Q: The target is Importin-4 from Clupeocephala, possibly a single domain of it: MTEELELILSQLTQPDNAVIQQATVQLKQAFKDPAIIPALCAVMSGSQNPQIRQSAAVMLRLRVKKHWKKINPNDRESLKTVVLQAFMQETEHTVQHSLSQLCAMMVKHETPDRWPDLLQLLNQATKSSNPHDRQVGLCC

The starting design is this nanobody: QVQLQESGGGLVQAGGSLRLSCAASGNIDYIMLSGWYRQAPGKEREFVAGIVYDGPKYADSVKGRFTISRDNAKNTVYLQMNSLKPEDTAVYYCAAYDLEDIELYWGQGTQVTVSS

Computed backbone of the complex, before any changes:
């Protein structure tokens, strides 16, 4: 699923209508499978292509916005971990922005008590001597 | 639904310039790709220029002559076409890929005619 998803997302950026249309059909089919959530997480945190990492963050934000309660609880917990890890390691500004938007959307659906790792990150980021960590806290 | 409206086409002499505009409206928060394609009579629609998030891409035939840009405040993508040639004569279409609908949307097209 993950390698197939990365290929599909890369094909959406190709300058060929037939390739884009075929990738569109494949992407619509992939979204019918609950495994799309962990696959998007893997692409968001692991793809070597920042545009593909950004696309995964955007699509995860859409799933959170529209279907938070339909995402199984284990995948919701994994998403909380992965988004914070991805945000901490991300160096491309456009991807950082998309990750912050995903995080903000998740906060709309989740009370602070149910996301203690976010609270700990925000507390550590405001006190850290590492400039990158402080920037991460400000973006969240 | 994303709606795209092209403008700025017309008739121009070879060596001249035109600027095309594509205004996007509707549900636009999740547009991944914005770009321009063109179709000359009897030919297939071909890629001209595109922006994927923040990076421009160009067809080889237009590199150095055409510049794509975006005004995010106006949700508008521009194609500045300089040093126009008769071979650039075509209907120019704006396209945008929306990740919410998982769909490529097209505008109605604007005619560009370059006379010798």
């Amino acid at each position: 699923m993950t390698e197939e998803l990365e290929l599909i997302l890369s094909q959406l950026t190709q300058p060929d209508n037939a390739v884009i249309q075929q990738a569109t059909v494949q992407l619509k089919q992939a979204f019918k499978d609950p495994a799309i959530i962990p696959a998007l997480c893997a692409v968001m945190s692991g793809s070597q292509n920042p545009q593909i990492r950004q696309s995964a963050a955007v699509m995860l934000r859409l799933r959170v916005k529209k279907h938070w309660k339909k995402i199984n609880p284990n995948d919701r917990e994994s998403l909380k971990t992965v988004v914070l890890q991805a945000f901490m390691q991300e160096t491309e500004h456009t991807v950082q922005h998309s990750l912050s938007q995903l995080c903000a959307m998740m906060v709309k659906h989740e009370t602070p008590d149910r996301w203690p790792d976010l609270l700990q990150l925000l507390n550590q980021a405001t006190k850290s001597s590492n400039p990158h960590d402080r920037q991460v806290g400000l973006c969240c | 639904q994303v709606q795209l409206q092209e403008s700025g086409g017309g008739l121009v002499q070879a060596g001249g310039s035109l600027r095309l505009s594509c205004a996007a409206s509707g549900n636009i928060d999740y547009i991944m790709l914005s770009g321009w394609y063109r179709q000359a009579p009897g030919k297939e629609r071909e890629f001209v220029a595109g922006i994927v998030y923040d990076g421009p891409k160009y067809a080889d035939s237009v590199k150095g002559r055409f510049t794509i840009s975006r005004d995010n405040a106006k949700n508008t993508v521009y194609l500045q076409m300089n040093s126009l040639k008769p071979e650039d004569t075509a209907v120019y279409y704006c396209a945008a890929y929306d990740l919410e609908d998982i769909e490529l949307y097209w505008g109605q097209g604007t005619q560009v005619t370059v006379s010798s």

How does it sit?

A: It lies across a mostly helical surface. Residues are numbered sequentially along each chain, without an antibody scheme. In CDR3, Tyr97 rests against target Leu12, Ile20 and Thr24, hydrogen-bonding to the last. Leu99 covers target Ser55, Val58 and Met59, and Ile102 meets target Leu27, Lys28 and Phe31. Binder Glu100 and Glu103 form salt bridges with target Lys66 and Lys28, respectively.

CDR1 sets Tyr30 against target Val58 and Leu62, and Met32 against target Leu12. CDR2's Val52 touches target Thr13, while framework Tyr37 and Phe47 meet target Asn17 and Pro15. All structures and binding effects here, however believable, are computed rather than measured.

Q: What do D29I and Y97L do together?

A: Computed binding goes down. Asp29 only grazes target Arg61, whereas isoleucine reaches target Leu62. Leucine at 97 keeps target Leu12 but gives up Ile20 and Thr24, hydrogen bond included. That loss is a plausible cause, though the mutations are not separated.

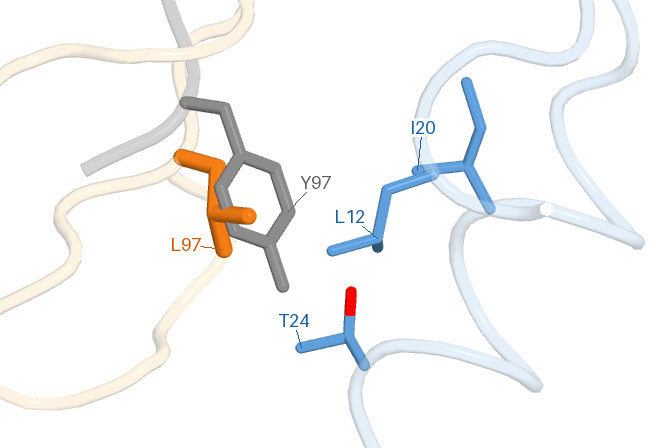
Y97L beside target Leu12, Ile20 and Thr24, with the old side chain gray, the new one orange and target residues blue. Throughout, dashed lines are the polar contacts of just the one model drawn; the text goes by what most predictions agree on, which may be fewer bonds.

Q: And Y97T with L99Y?

A: This variant ranks far lower. It cannot be placed reliably, so its contacts are unknown. Shrinking Tyr97 and enlarging Leu99 alters side chains that both lie against target helices, and either could be responsible.

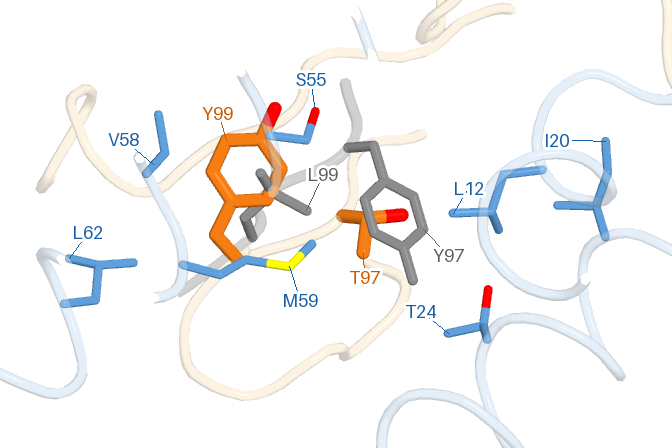
Y97T and L99Y with target Leu12, Ile20, Thr24, Ser55, Val58 and Met59.

Q: What about Y30H, in CDR1?

A: Predicted binding is improved, making this the best design so far. Tyrosine presses against target Val58 and Leu62, while the smaller histidine only brushes them. The backbone of binder Asp29 gains a hydrogen bond to target Arg61. A smaller ring may let the loop settle, but the contacts don't clearly explain the gain.

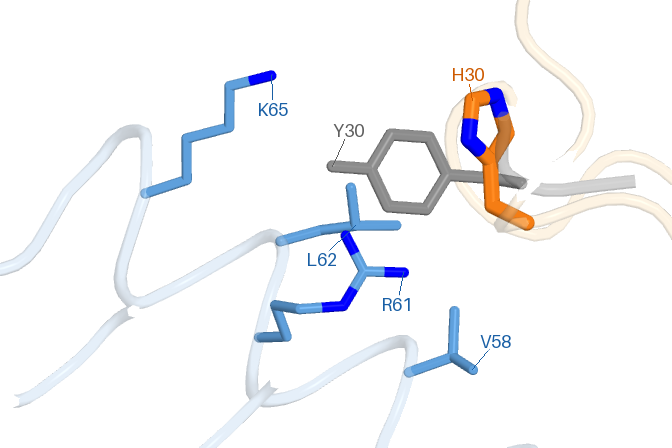
Y30H near target Val58, Arg61 and Leu62.

Q: What happens on adding G55T, in CDR2?

A: Computed binding goes up, and the mutation is kept. Glycine makes no lasting contact, whereas threonine hydrogen-bonds to target Gln51. Binder Leu33 and Tyr37 also gain contact with target Pro15, Tyr37 bonding to its backbone. Binder Asp29 loses its bond to target Arg61, and binder Tyr53 leaves target Asn49. Besides offering a hydroxyl, threonine may stiffen the loop.

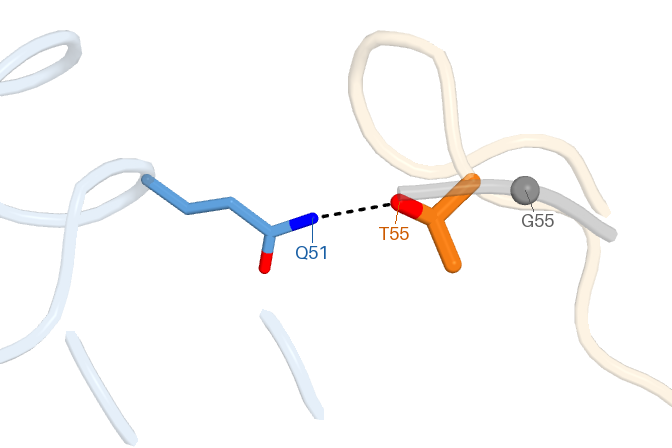
G55T beside target Gln51, with the old binder laid onto the new pose.

Q: How do V52I and K57Y fare on top of that?

A: The pair ranks higher, and both mutations are carried forward. The longer isoleucine keeps valine's contact with target Thr13 and adds Gln51. Lys57 touches target Pro15 and bonds to the Thr13 backbone; tyrosine instead hydrogen-bonds to target Gln51. Binder Leu33 and Tyr37 lose some packing around target Pro15 and Asn17. Gathering around that glutamine may be what helps, but neither mutation can be credited alone.

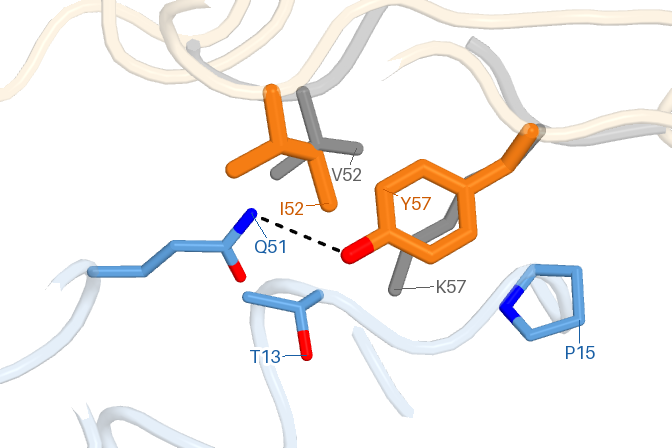
V52I and K57Y with target Thr13, Pro15 and Gln51.

Q: What does D101E do in CDR3?

A: Predicted binding is essentially unchanged, so Asp101 stays. Either acid only skims target Lys28, and the extra length brings no salt bridge.

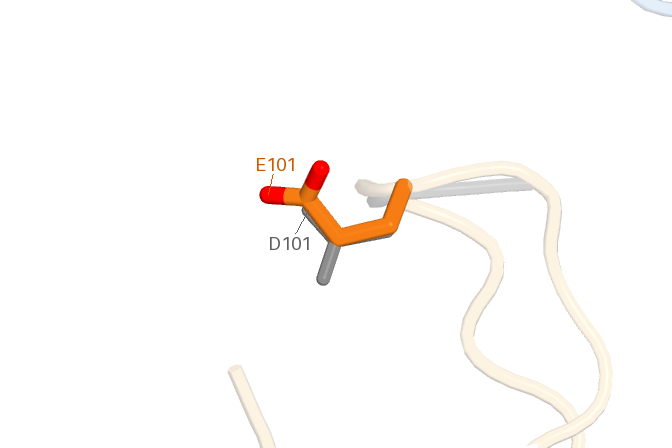
D101E, with no target residue close enough to be drawn.

Q: What about I52Y?

A: It is predicted to weaken binding. Tyrosine still touches target Thr13 and hydrogen-bonds to its backbone, while its own backbone bonds to target Gln51. However, isoleucine's packing against that glutamine disappears, and binder Tyr53 loses its bond to the backbone of target Ser55. The bulky ring may displace its neighbor, costing more than the new bonds return.

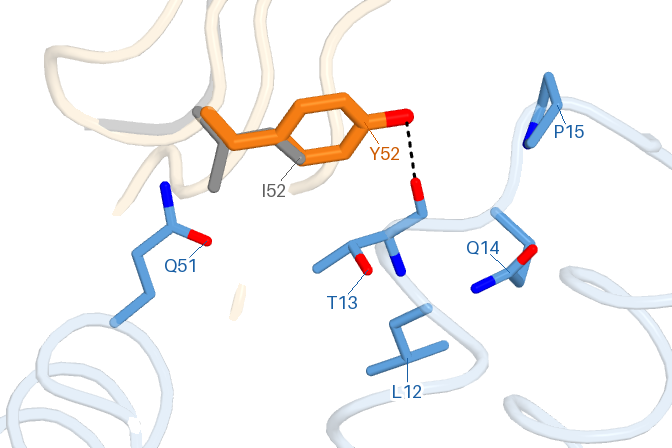
I52Y among target Leu12, Thr13, Gln14, Pro15 and Gln51.

Q: And T55V?

A: It ranks about level, and threonine is retained. In the best design so far, Thr55 only grazes target Gln51, as does the similarly shaped valine. The hydroxyl therefore seems dispensable here, and the branched shape may matter more.

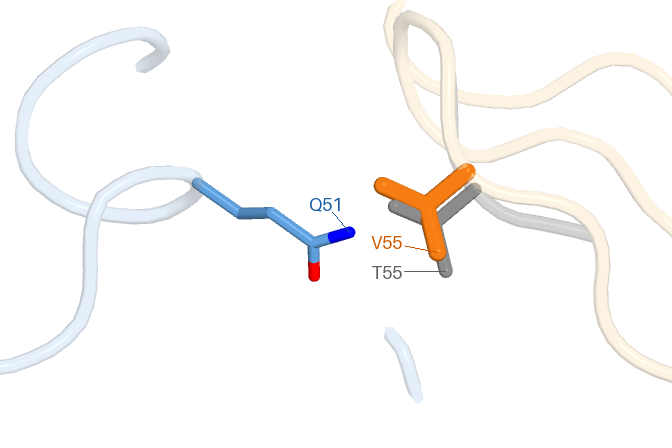
T55V beside target Gln51.

Q: What comes of D29Q?

A: Computed binding hardly moves, so Asp29 remains. It lightly touches target Arg61 and Gln101, while glutamine finds no consistent partner. Binder His30 gains contact with target Val58 and a hydrogen bond to target Arg61, without evident benefit.

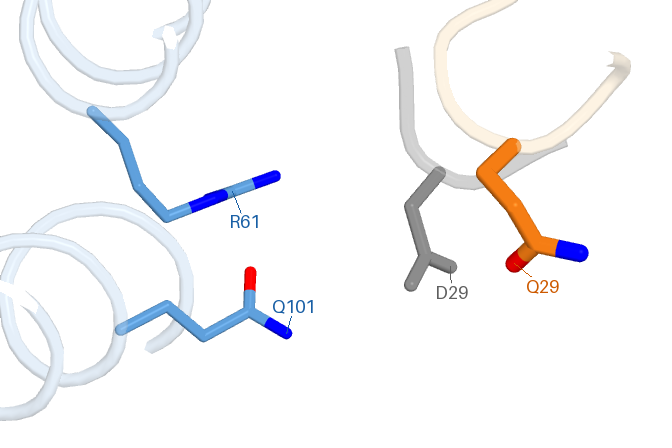
D29Q near target Arg61 and Gln101.

Q: E100R reverses a charge. What follows?

A: Predicted binding stays about the same, and the mutation is not kept. Arginine loses glutamate's packing and salt bridge with target Lys66 but still lies against target Leu62. The bridge may be worth little, or gains elsewhere, such as binder Asp54 meeting target Thr94, may compensate.

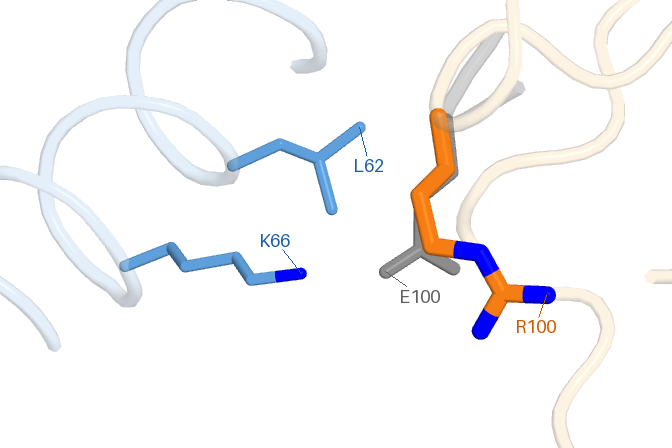
E100R with target Leu62 and Lys66.

Q: What about Y53S, in CDR2?

A: Computed binding goes down sharply. Tyr53 lies against target Gln51 and Gln54 and hydrogen-bonds to both the side chain and backbone of target Ser55. Serine still touches Gln51 and bonds to Gln54, but loses Ser55. Binder Tyr37 also loses its bond to target Pro15. The ring probably supplies both a broad surface and the reach that a small polar residue lacks.

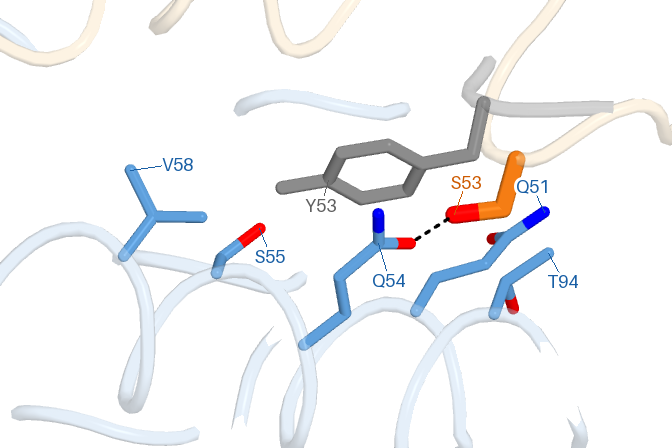
Y53S with target Gln51, Gln54, Ser55 and Val58.

Q: And E100A?

A: The variant ranks about the same, leaving Glu100 in place. Like arginine, alanine keeps target Leu62 and loses target Lys66. With acidic, basic and small neutral residues all comparable, the salt bridge appears to contribute little, perhaps because water competes for the charges.

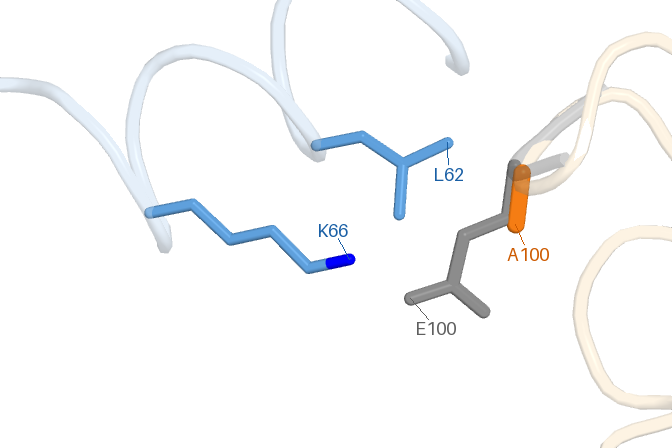
E100A with target Leu62 and Lys66.

Q: What does Y97W do?

A: Predicted binding is reduced. Tryptophan keeps target Leu12 and a hydrogen bond to Thr24, but trades packing against Ile20 and Thr24 for Leu27. Binder Ile52, Tyr53 and Leu99 also lose contacts with target Gln51 or Ser55. The larger ring seems to shift the binder's seating.

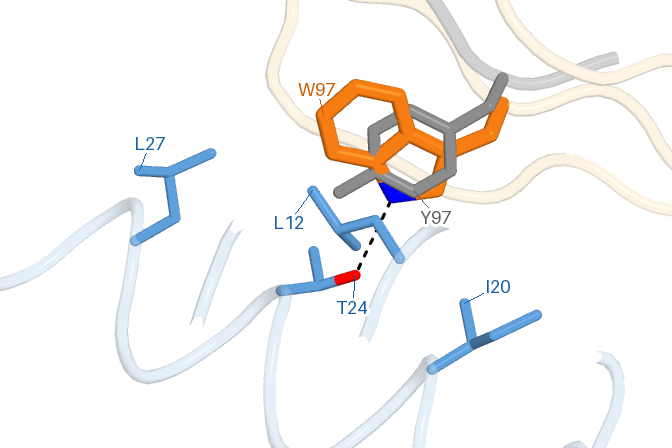
Y97W among target Leu12, Ile20, Thr24 and Leu27.

Q: And Y97G?

A: It ranks much lower, with no dependable placement on the target. Glycine has no side chain to replace tyrosine's contacts with target Leu12, Ile20 and Thr24. Together with the other variants at 97, this suggests an anchor site that fits tyrosine's size and hydroxyl.

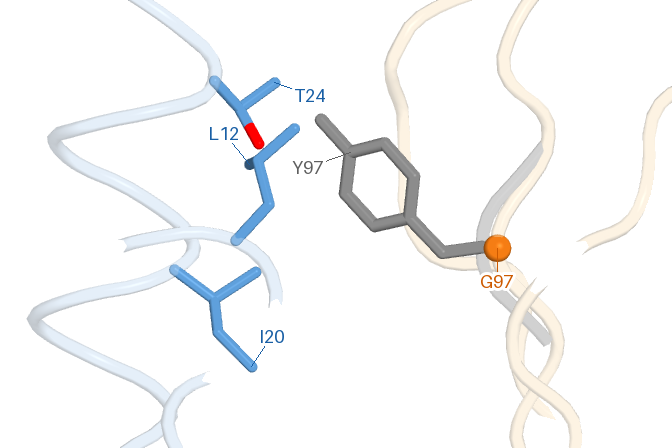
Y97G near target Leu12, Ile20 and Thr24, with the variant laid onto the earlier design's pose.

Q: What happens with L104I?

A: Computed binding is virtually unaltered, so leucine stays. It brushes target Asn17, Ile20 and Gln21, and isoleucine just Asn17 and Gln21. Such light contact probably leaves little preference between the isomers.

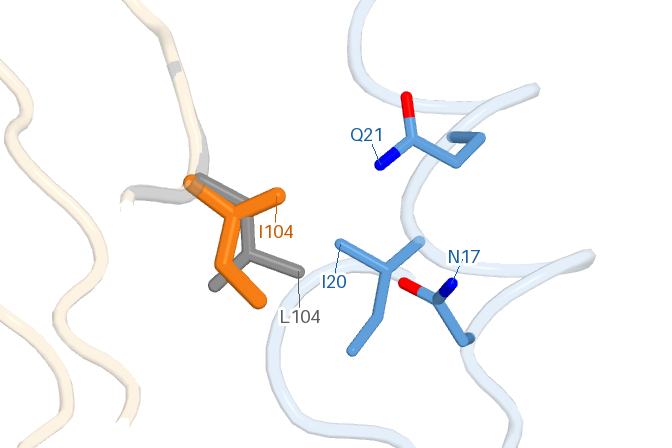
L104I near target Asn17, Ile20 and Gln21.

Q: How about I52L with T55A?

A: Together they are predicted to weaken binding, and neither is kept. Leucine touches target Thr13 and Gln51 as isoleucine does, and alanine, like threonine, grazes Gln51. The differences lie elsewhere: binder Tyr57 switches its hydrogen bond from target Gln51 to the Thr13 backbone, and binder Tyr37 and Tyr53 lose their bonds to the target backbone. Both mutations remove a branch next to the main chain, which may loosen CDR2, though their effects are not separated.

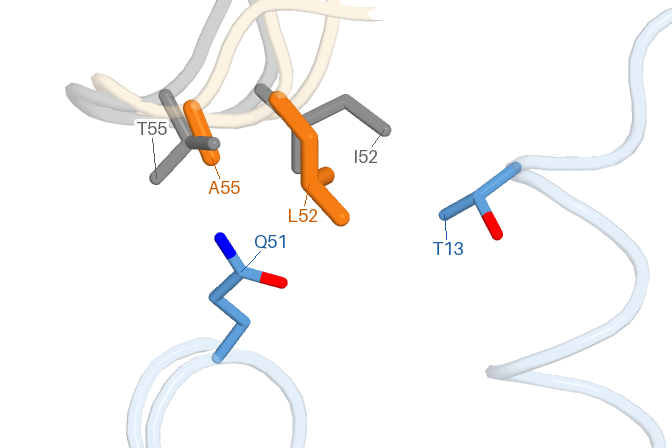
I52L and T55A with target Thr13 and Gln51.

Q: Which design is best overall?

A: The one carrying Y30H, V52I, G55T and K57Y. It ranks far higher than the start, and its interface is predicted with confidence.

Its sequence is: QVQLQESGGGLVQAGGSLRLSCAASGNIDHIMLSGWYRQAPGKEREFVAGIIYDTPYYADSVKGRFTISRDNAKNTVYLQMNSLKPEDTAVYYCAAYDLEDIELYWGQGTQVTVSS

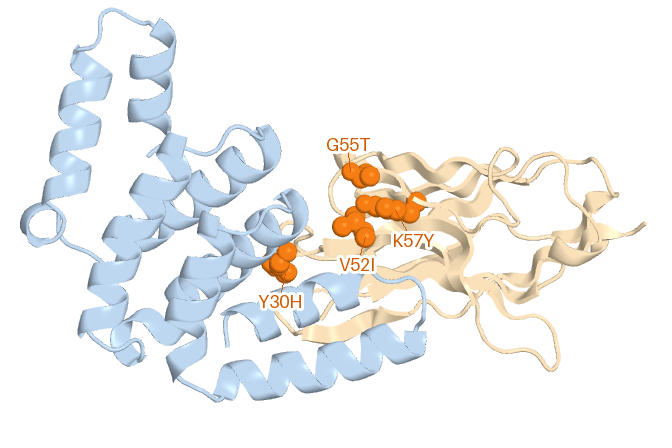
The final complex, with the target pale blue, the binder pale orange and side chains that differ from the start as orange spheres.

Q: What does this target want from a binder?

A: The predictions chiefly favor two tyrosines: Tyr97 against target Leu12, Ile20 and Thr24, and Tyr53 against target Gln51, Gln54 and Ser55. Each combines a broad ring with hydrogen bonding. Around target Thr13 and Gln51, they favor Ile52 together with Tyr57, and a small branched residue, threonine or valine, at 55. Near target Leu62, histidine is preferred to tyrosine at 30.

Binder Met32, Phe47, Leu99 and Ile102 supply hydrophobic contact and Glu103 a salt bridge, though none is tested alone. Positions 29, 100, 101 and 104 tolerate the single mutations tried, so charge pairing with target Lys66 looks optional. The predictions argue against shrinking either anchoring tyrosine, putting tryptophan at 97 or tyrosine at 52, and combining leucine at 52 with alanine at 55.